# Side-chain changes in a minibinder against a DUF3990 domain-containing protein

An arginine projects from a helix of the target, a DUF3990 domain-containing protein, placing a positive charge among leucine, alanine and isoleucine side chains. The site also includes two adjacent phenylalanines, a tyrosine on a strand and several acidic loop residues.

Target sequence: MEKQNLFTEEELAKVTDEAERKHLIECAQDKSKIDMKYMEIMSKYDLWEKGKRSRYFHATTHENAKKIMQDGVIRKGMDGGVYICKQPLEAARFVAIRGHETGTIFEVELEERKIVEAHDHNEAFFGCKAYMYMDDIPTAKIVKMSRYSTEQEDDKE

The starting design, a helical minibinder of 89 residues: MSLEEVMLKIIANPKALEKLRKIGKKVSERLARKVDRLASRAKNTSDPEKIARNAKMLILLAIIIYKKLYGGKISPEQIRQKLRNLLKN

The two are predicted to dock like this:
């Protein structure tokens, strides 16, 4: 039995096609392998809305954060997902690299089955893994908002 | 070597830290002071989580400093390399 924790044994047993089951196991062991075939299998066996949820972080500008809260959703970008990181200040790097000294950080609780490993050039060079959530993120999944800022004097200790 | 490892080495190296502070000062006195403050916070605790958080904040600050100095002409890889170079004589 191959080690993974994304799917239960019962769920995998219901995936009767051996090639499909093997592909799910490979993707569960390595999120960088998640592709359109994975998504087709997940839909075929109705596996999307189950499994564990974990905390991730999405950072954006204050202006866009206001629009997100007004719209009720963090929308997918041109790459087909929403970029997220495991740590808030890692997520903030994506905003900072565009020159923004301030930004909003959303802490979100997301289904692991919808998360892939991102292969963005910036993630590789900053030495932290970035991920992509393969759907829009409704604001109902935001559990906390915080900010980063490098503009203000840091006199308050 | 990860960027966090590089930054931790910079924090522990007075000459490298002074180079970063001087680079920050080319942008503003405010950014130079923040370099010193974040480095001091990392040095003044033995809590690994606090050390890591302050190193991550200092990375963020360094990105901003280099981006303000060079604008769109500096890439993430160039920023990483410039940080590594601070550890060289």
């Amino acid at each position: 039995m191959e080690k993974q924790n994304l799917f239960t044994e019962e769920e995998l047993a219901k995936v009767t096609d051996e090639a499909e089951r093997k592909h799910l196991i490979e993707c569960a062991q390595d999120k960088s392998k998640i592709d359109m075939k994975y998504m087709e299998i997940m839909s075929k066996y109705d596996l999307w809305e189950k499994g564990k949820r974990s905390r991730y972080f999405h950072a954006t500008t204050h202006e866009n954060a206001k629009k997100i809260m007004q719209d009720g959703v963090i929308r997918k970008g041109m790459d087909g997902g929403v970029y997220i990181c495991k740590q808030p200040l890692e997520a903030a790097r994506f905003v900072a690299i565009r020159g923004h000294e301030t930004g909003t950080i959303f802490e979100v609780e997301l289904e692991e089955r919808k998360i892939v490993e991102a292969h963005d050039h910036n993630e590789a060079f900053f030495g932290c893994k970035a991920y992509m959530y393969m759907d829009d993120i409704p604001t109902a999944k935001i559990v906390k908002m915080s900010r980063y800022s490098t503009e203000q004097e840091d006199d308050k200790e | 070597m990860s960027l966090e490892e590089v930054m931790l080495k910079i924090i522990a190296n007075p000459k490298a830290l002074e180079k970063l502070r001087k680079i920050g000062k080319k942008v503003s006195e405010r950014l130079a002071r923040k370099v010193d403050r974040l480095a001091s916070r990392a040095k003044n605790t033995s809590d690994p989580e606090k050390i890591a958080r302050n190193a991550k904040m200092l990375i963020l600050l360094a990105i901003i400093i280099y981006k303000k100095l060079y604008g769109g002409k500096i890439s993430p890889e160039q920023i990483r390399q410039k940080l590594r170079n601070l550890l060289k004589n």

The arginine is target Arg93. The binder's fourth helix lays Ile59, Leu60, Ile63 and Ile64 across it and its neighbors Ala92, Ala96 and Ile97. Binder helix 3 presents basic side chains to target Glu101 and the stretch beginning at Thr150, while helices 1 and 5 meet target Phe125 and Phe126.

All structures and all shifts in binding described here come from computation, and none has been checked by experiment. Each candidate is compared with its parent, the best design up to that point.

## M57L

M57L, in binder helix 4, leaves predicted affinity about the same. Leucine rests against target Leu89 as methionine does, so either nonpolar side chain appears adequate. Elsewhere, binder Lys68 loses its salt bridge to target Glu101 and binder Lys34 trades a hydrogen bond for packing. The starting design remains the parent.

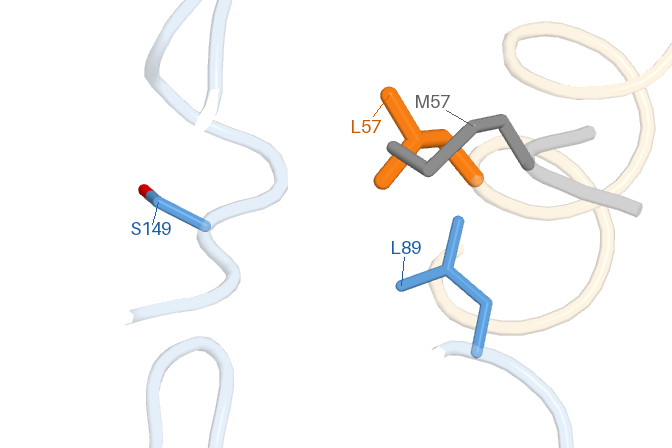
M57L beside target Leu89 and Ser149, with the old side chain gray, the new one orange and target residues blue. In every panel, a dashed line is a polar contact in that particular model; the description keeps to bonds found in a majority of the models.

## R33E+R80K

Predicted affinity falls with R33E+R80K, and the pair is dropped. In the parent, binder Arg33 grazes target Glu153, while binder Arg80 lies against target Phe125 and hydrogen-bonds to its backbone. The candidate cannot be placed reliably on the target. Charge repulsion at position 33 or loss of the Arg80 contacts could be responsible.

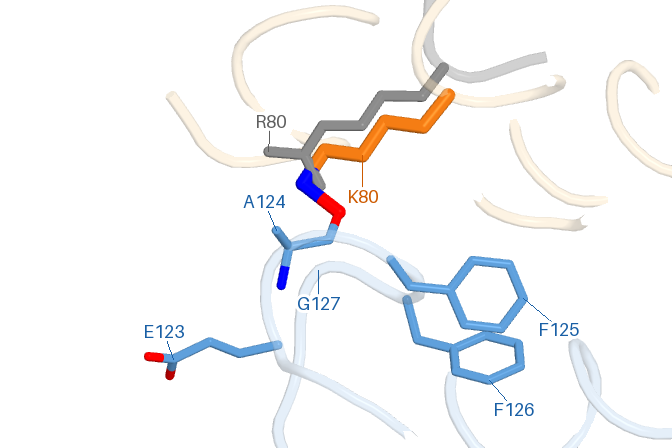
R80K with target residues Glu123 through Gly127.

## R37P

R37P makes no clear difference to predicted affinity and is not kept. Arg37, in binder helix 3, only brushes target Asp155, and proline has no lasting partner. Proline usually strains a helix, but no net cost is evident here. Binder Ile63 and Ile79 gain contact with target Phe125.

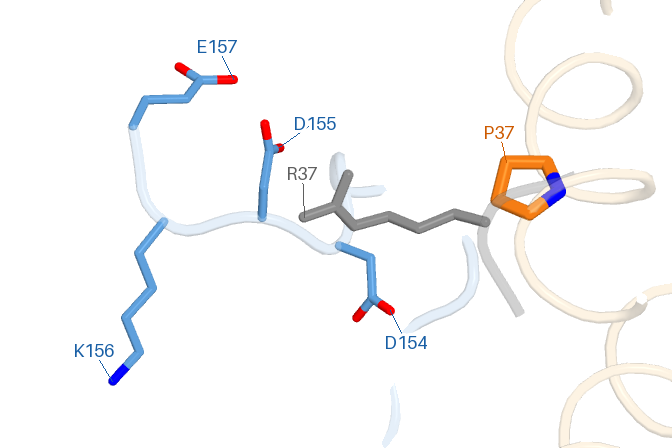
R37P near target Asp154, Asp155, Lys156 and Glu157.

## I59W

I59W is computed to be neutral, so the parent stands. Binder Ile59 touches target Arg93, and the larger tryptophan also reaches target Phe126 and Gly127. A broader contact surface does not necessarily bring stronger predicted binding.

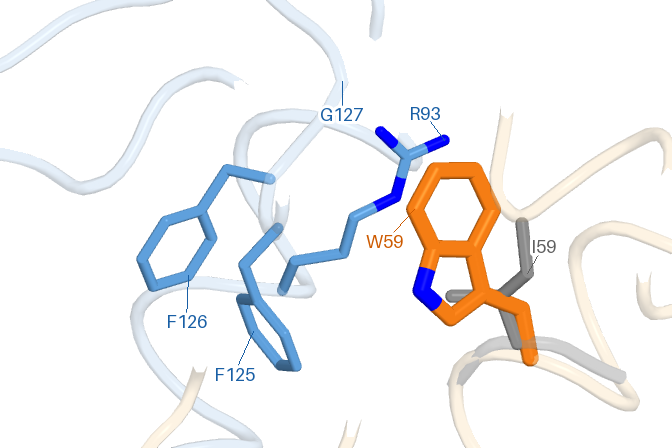
I59W with target Arg93, Phe125, Phe126 and Gly127.

## R37D+I63R

R37D+I63R is computed to be unfavorable and is set aside. Binder Ile63 normally nestles among target Arg93, Ala96, Ile97 and Phe126, where an arginine would put a positive charge on a mostly nonpolar surface beside a like charge. Binder Asp37 might also repel target Asp155. With no dependable model of this complex, both explanations are inferences.

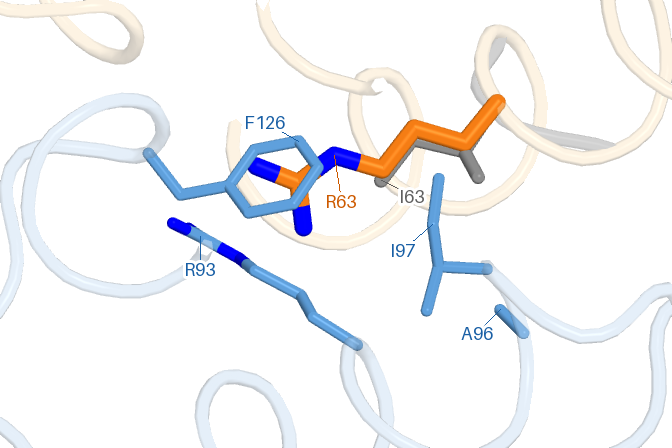
I63R laid onto the parent's pose, among target Arg93, Ala96, Ile97 and Phe126.

## K56D

With K56D, predicted affinity rises. Lys56, in binder helix 4, leans on target Leu89. Aspartate preserves that contact and adds a salt bridge to target Arg93. The likely benefit is that an opposite charge now sits near the arginine in place of a like one. This candidate becomes the parent.

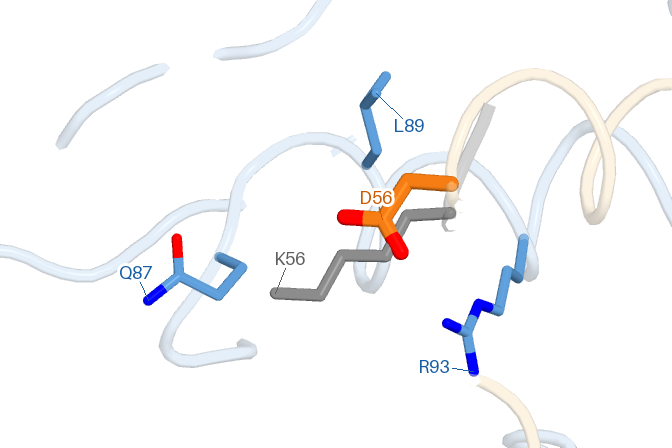
K56D with target Gln87, Leu89 and Arg93.

## L3A+E77Q

L3A+E77Q is computed to be favorable, and both changes carry forward. In binder helix 1, Ala3 keeps the contact that leucine makes with target Phe126. In helix 5, Glu77 has no stable partner in this parent, whereas Gln77 lightly touches target Glu123 and Ala124. Removing a negative charge near Glu123 may help, but neither change is tested alone.

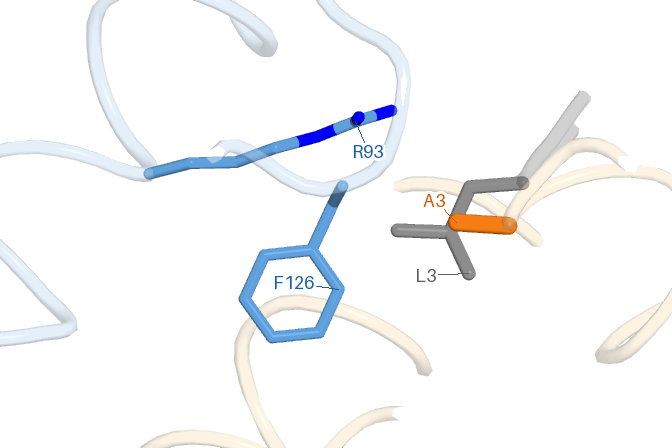
L3A beside target Arg93 and Phe126.

## R53G+I63V

Predicted affinity falls sharply with R53G+I63V, which is discarded. Binder Arg53 only skims target Leu89, but binder Ile63 is central to the interface. Valine may fill its space less well, and glycine may loosen helix 4. The candidate has no trustworthy bound arrangement to distinguish these possibilities.

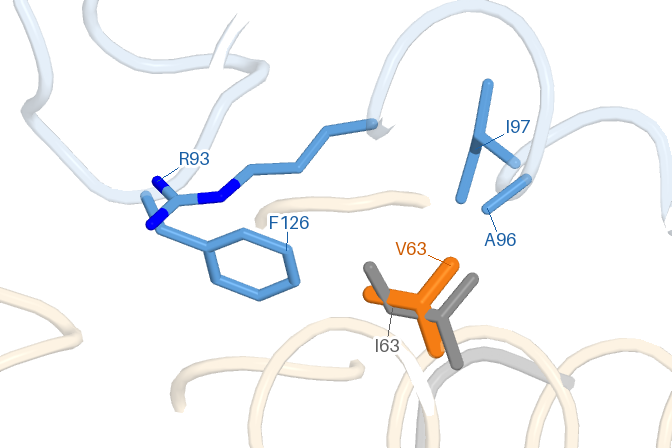
I63V with target Arg93, Ala96, Ile97 and Phe126.

## L31K

L31K increases predicted affinity and joins the parent. Leu31, in binder helix 3, scarcely reaches target Glu101. Lysine forms a salt bridge with it and a hydrogen bond to the backbone of target Thr150, so an amine seems to suit this polar edge. Binder Arg30 gives up those same interactions, while binder Lys34 gains a hydrogen bond to the backbone of target Ser149.

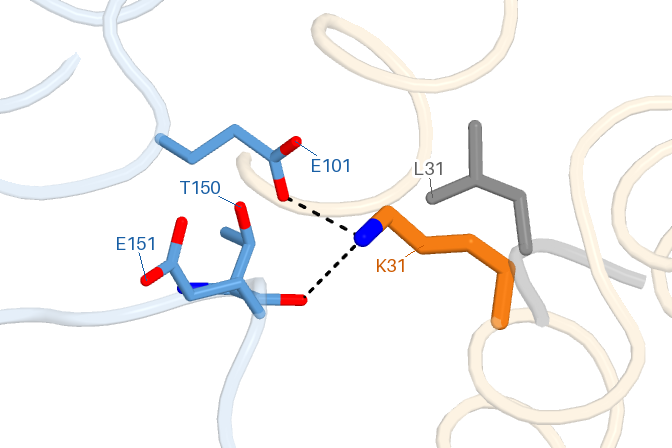
L31K with target Glu101, Thr150 and Glu151.

## I64R

I64R is computed to be strongly unfavorable, and isoleucine stays. Binder Ile64 fits against target Ala96, Gly99, Glu101 and Thr150. Although arginine could in principle pair with Glu101, no convincing complex emerges. Its long, charged side chain probably cannot be accommodated in this close-packed spot.

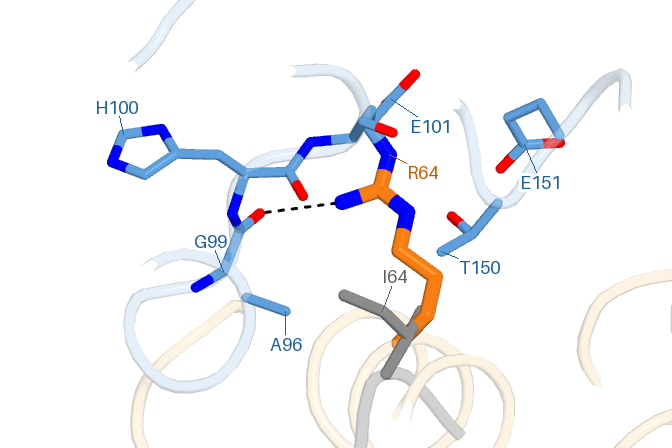
I64R amid target Ala96, Gly99, His100, Glu101, Thr150 and Glu151.

## R41M+L60Q

R41M+L60Q brings a large decrease in predicted affinity and is rejected. In the parent, binder Arg41 hydrogen-bonds to the backbone of target Asp155, and binder Leu60 sits against target Ala92, Arg93 and Tyr148. Methionine cannot donate that bond, and glutamine would probably bury a polar amide. Either could matter, and the candidate's placement is uncertain.

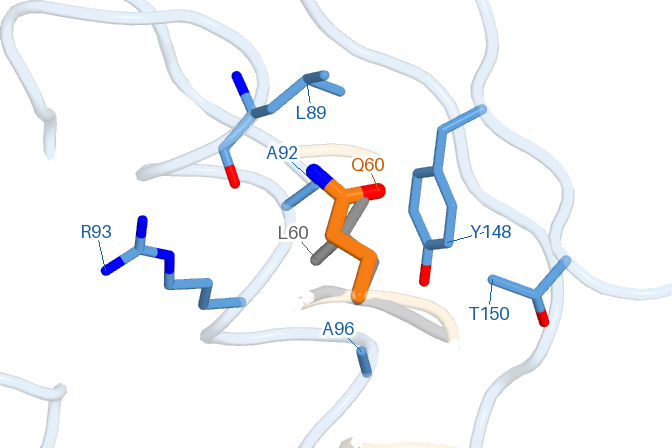
L60Q laid onto the parent's pose, with target Leu89, Ala92, Arg93 and Tyr148.

## S2T

Predicted affinity holds steady with S2T. This binder loop position makes no persistent target contact as serine or threonine, which is consistent with the result. The parent is unchanged.

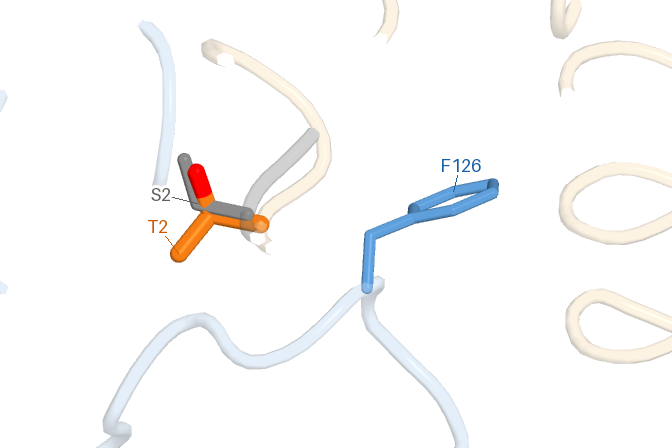
S2T with target Phe126.

## A3Q+R80F

For A3Q+R80F, predicted affinity increases, making this candidate the parent. Binder Arg80, which by now hydrogen-bonds to the backbone of target Glu123, gives way to a ring that lies against target Phe125 and Phe126. Binder position 3 exchanges its packing and backbone hydrogen bond with Phe126 for contact with target Gly127, and binder Ile63 also loses Phe126. Aromatic packing is a plausible source of the gain, though the two changes are not separated.

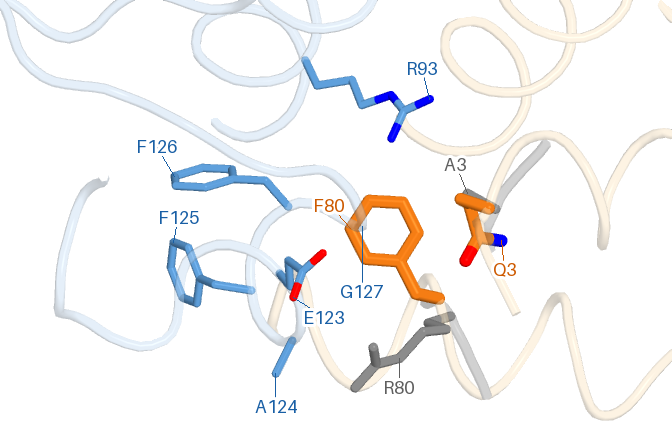
R80F and A3Q with target Arg93 and Glu123 through Gly127.

## R53W+L60F

R53W+L60F is computed to be highly unfavorable and goes no further. Binder Arg53 is marginal to the interface, whereas binder Leu60 is surrounded by target Leu89, Ala92, Arg93 and Tyr148. Phenylalanine may be too bulky for that space, but the complex is not reliably modelled and the tryptophan could contribute.

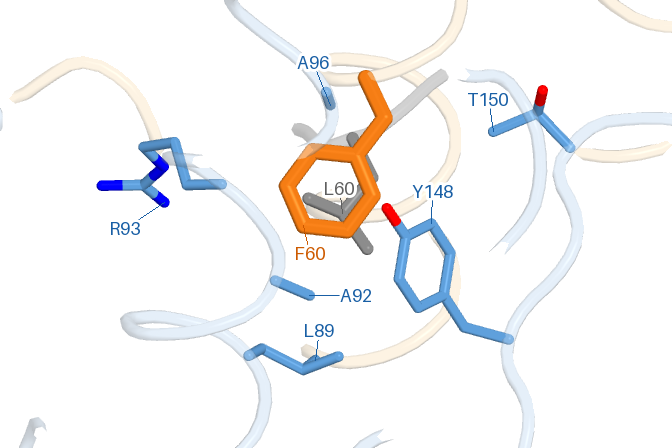
L60F among target Leu89, Ala92, Arg93 and Tyr148.

## Q3H+L60S

Predicted affinity decreases steeply with Q3H+L60S, so the parent is retained. Binder Gln3 contacts target Gly127, and binder Leu60 fills a largely nonpolar hollow. A small, polar serine would likely leave that hollow poorly filled. No credible bound structure is available, and an effect of histidine cannot be excluded.

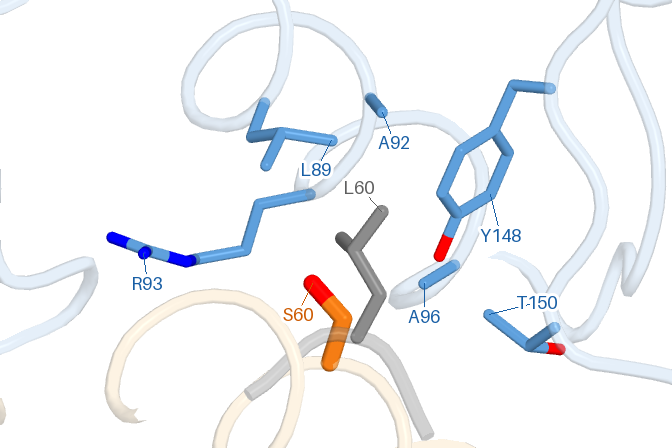
L60S with target Leu89, Ala92, Arg93 and Tyr148.

## Q3M+L60V

Q3M+L60V leaves predicted affinity essentially unchanged and is not adopted. Binder Met3 still touches target Gly127. Of the leucine's partners, binder Val60 keeps only target Tyr148, while binder Met57 gains target Thr150 and binder Arg30 loses a salt bridge to target Glu153. Set beside the glutamine, phenylalanine and serine candidates, this suggests that position 60 suits a moderately sized aliphatic side chain, although each includes a second change.

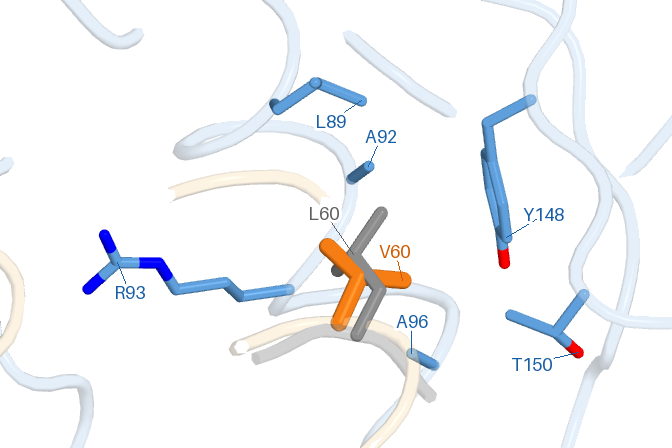
L60V beside target Leu89, Ala92, Arg93 and Tyr148.

## L61N

L61N is computed to be neither favorable nor unfavorable, and leucine is kept. Both side chains at binder position 61 contact target Thr150. This polar loop residue apparently accepts an amide about as readily as a hydrocarbon.

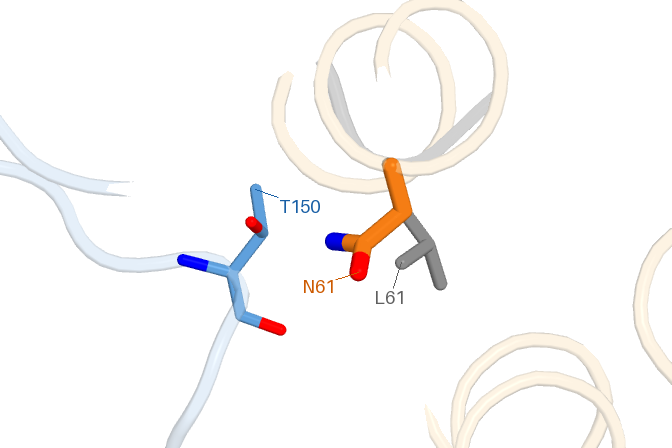
L61N next to target Thr150.

## P76M

With P76M, predicted affinity stays level. Pro76, in binder helix 5, touches target Ile97 and Phe125. Methionine keeps Ile97 and exchanges Phe125 for target Arg93 and Phe126, while binder Gln3 loses target Gly127. The gains and losses may cancel, and the parent stands.

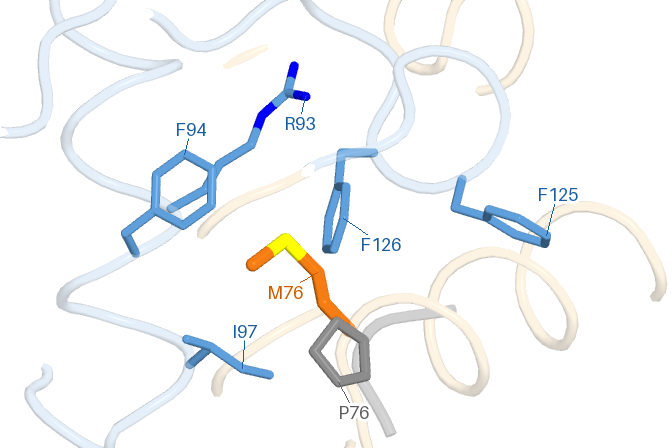
P76M with target Arg93, Phe94, Ile97, Phe125 and Phe126.

## The resulting design and the target's preferences

The best design overall is the A3Q+R80F candidate. Relative to the start it carries L3Q+L31K+K56D+E77Q+R80F, its predicted affinity is much higher, and its interface is modelled with confidence.

Final sequence: MSQEEVMLKIIANPKALEKLRKIGKKVSERKARKVDRLASRAKNTSDPEKIARNADMLILLAIIIYKKLYGGKISPQQIFQKLRNLLKN

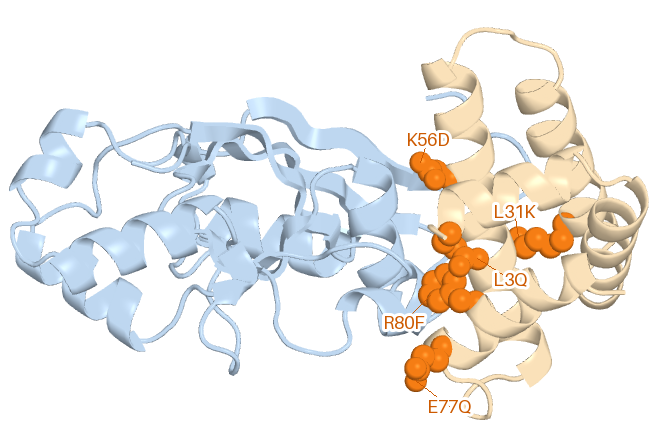
The whole final complex, with the target pale blue, the binder pale orange and side chains that differ from the start as orange spheres.

The predictions favor an aliphatic core on binder helix 4: leucine or perhaps valine at position 60 against target Tyr148, and isoleucines at 63 and 64 around target Ala96. They favor complementary charges on either side, with binder Asp56 pairing with target Arg93, and binder Lys31 joining Lys68 at target Glu101. Phenylalanine at binder position 80 appears to suit target Phe125 and Phe126, though it is supported only as part of a pair, as are the glutamines at 3 and 77.

Binder positions 2, 57, 59, 61 and 76 tolerate the changes tried, as does 37 with proline, without predicted gain. The clearest thing to avoid is arginine at 64. The paired changes also argue, less directly, against a charged or shorter side chain at 63 and a polar or aromatic one at 60.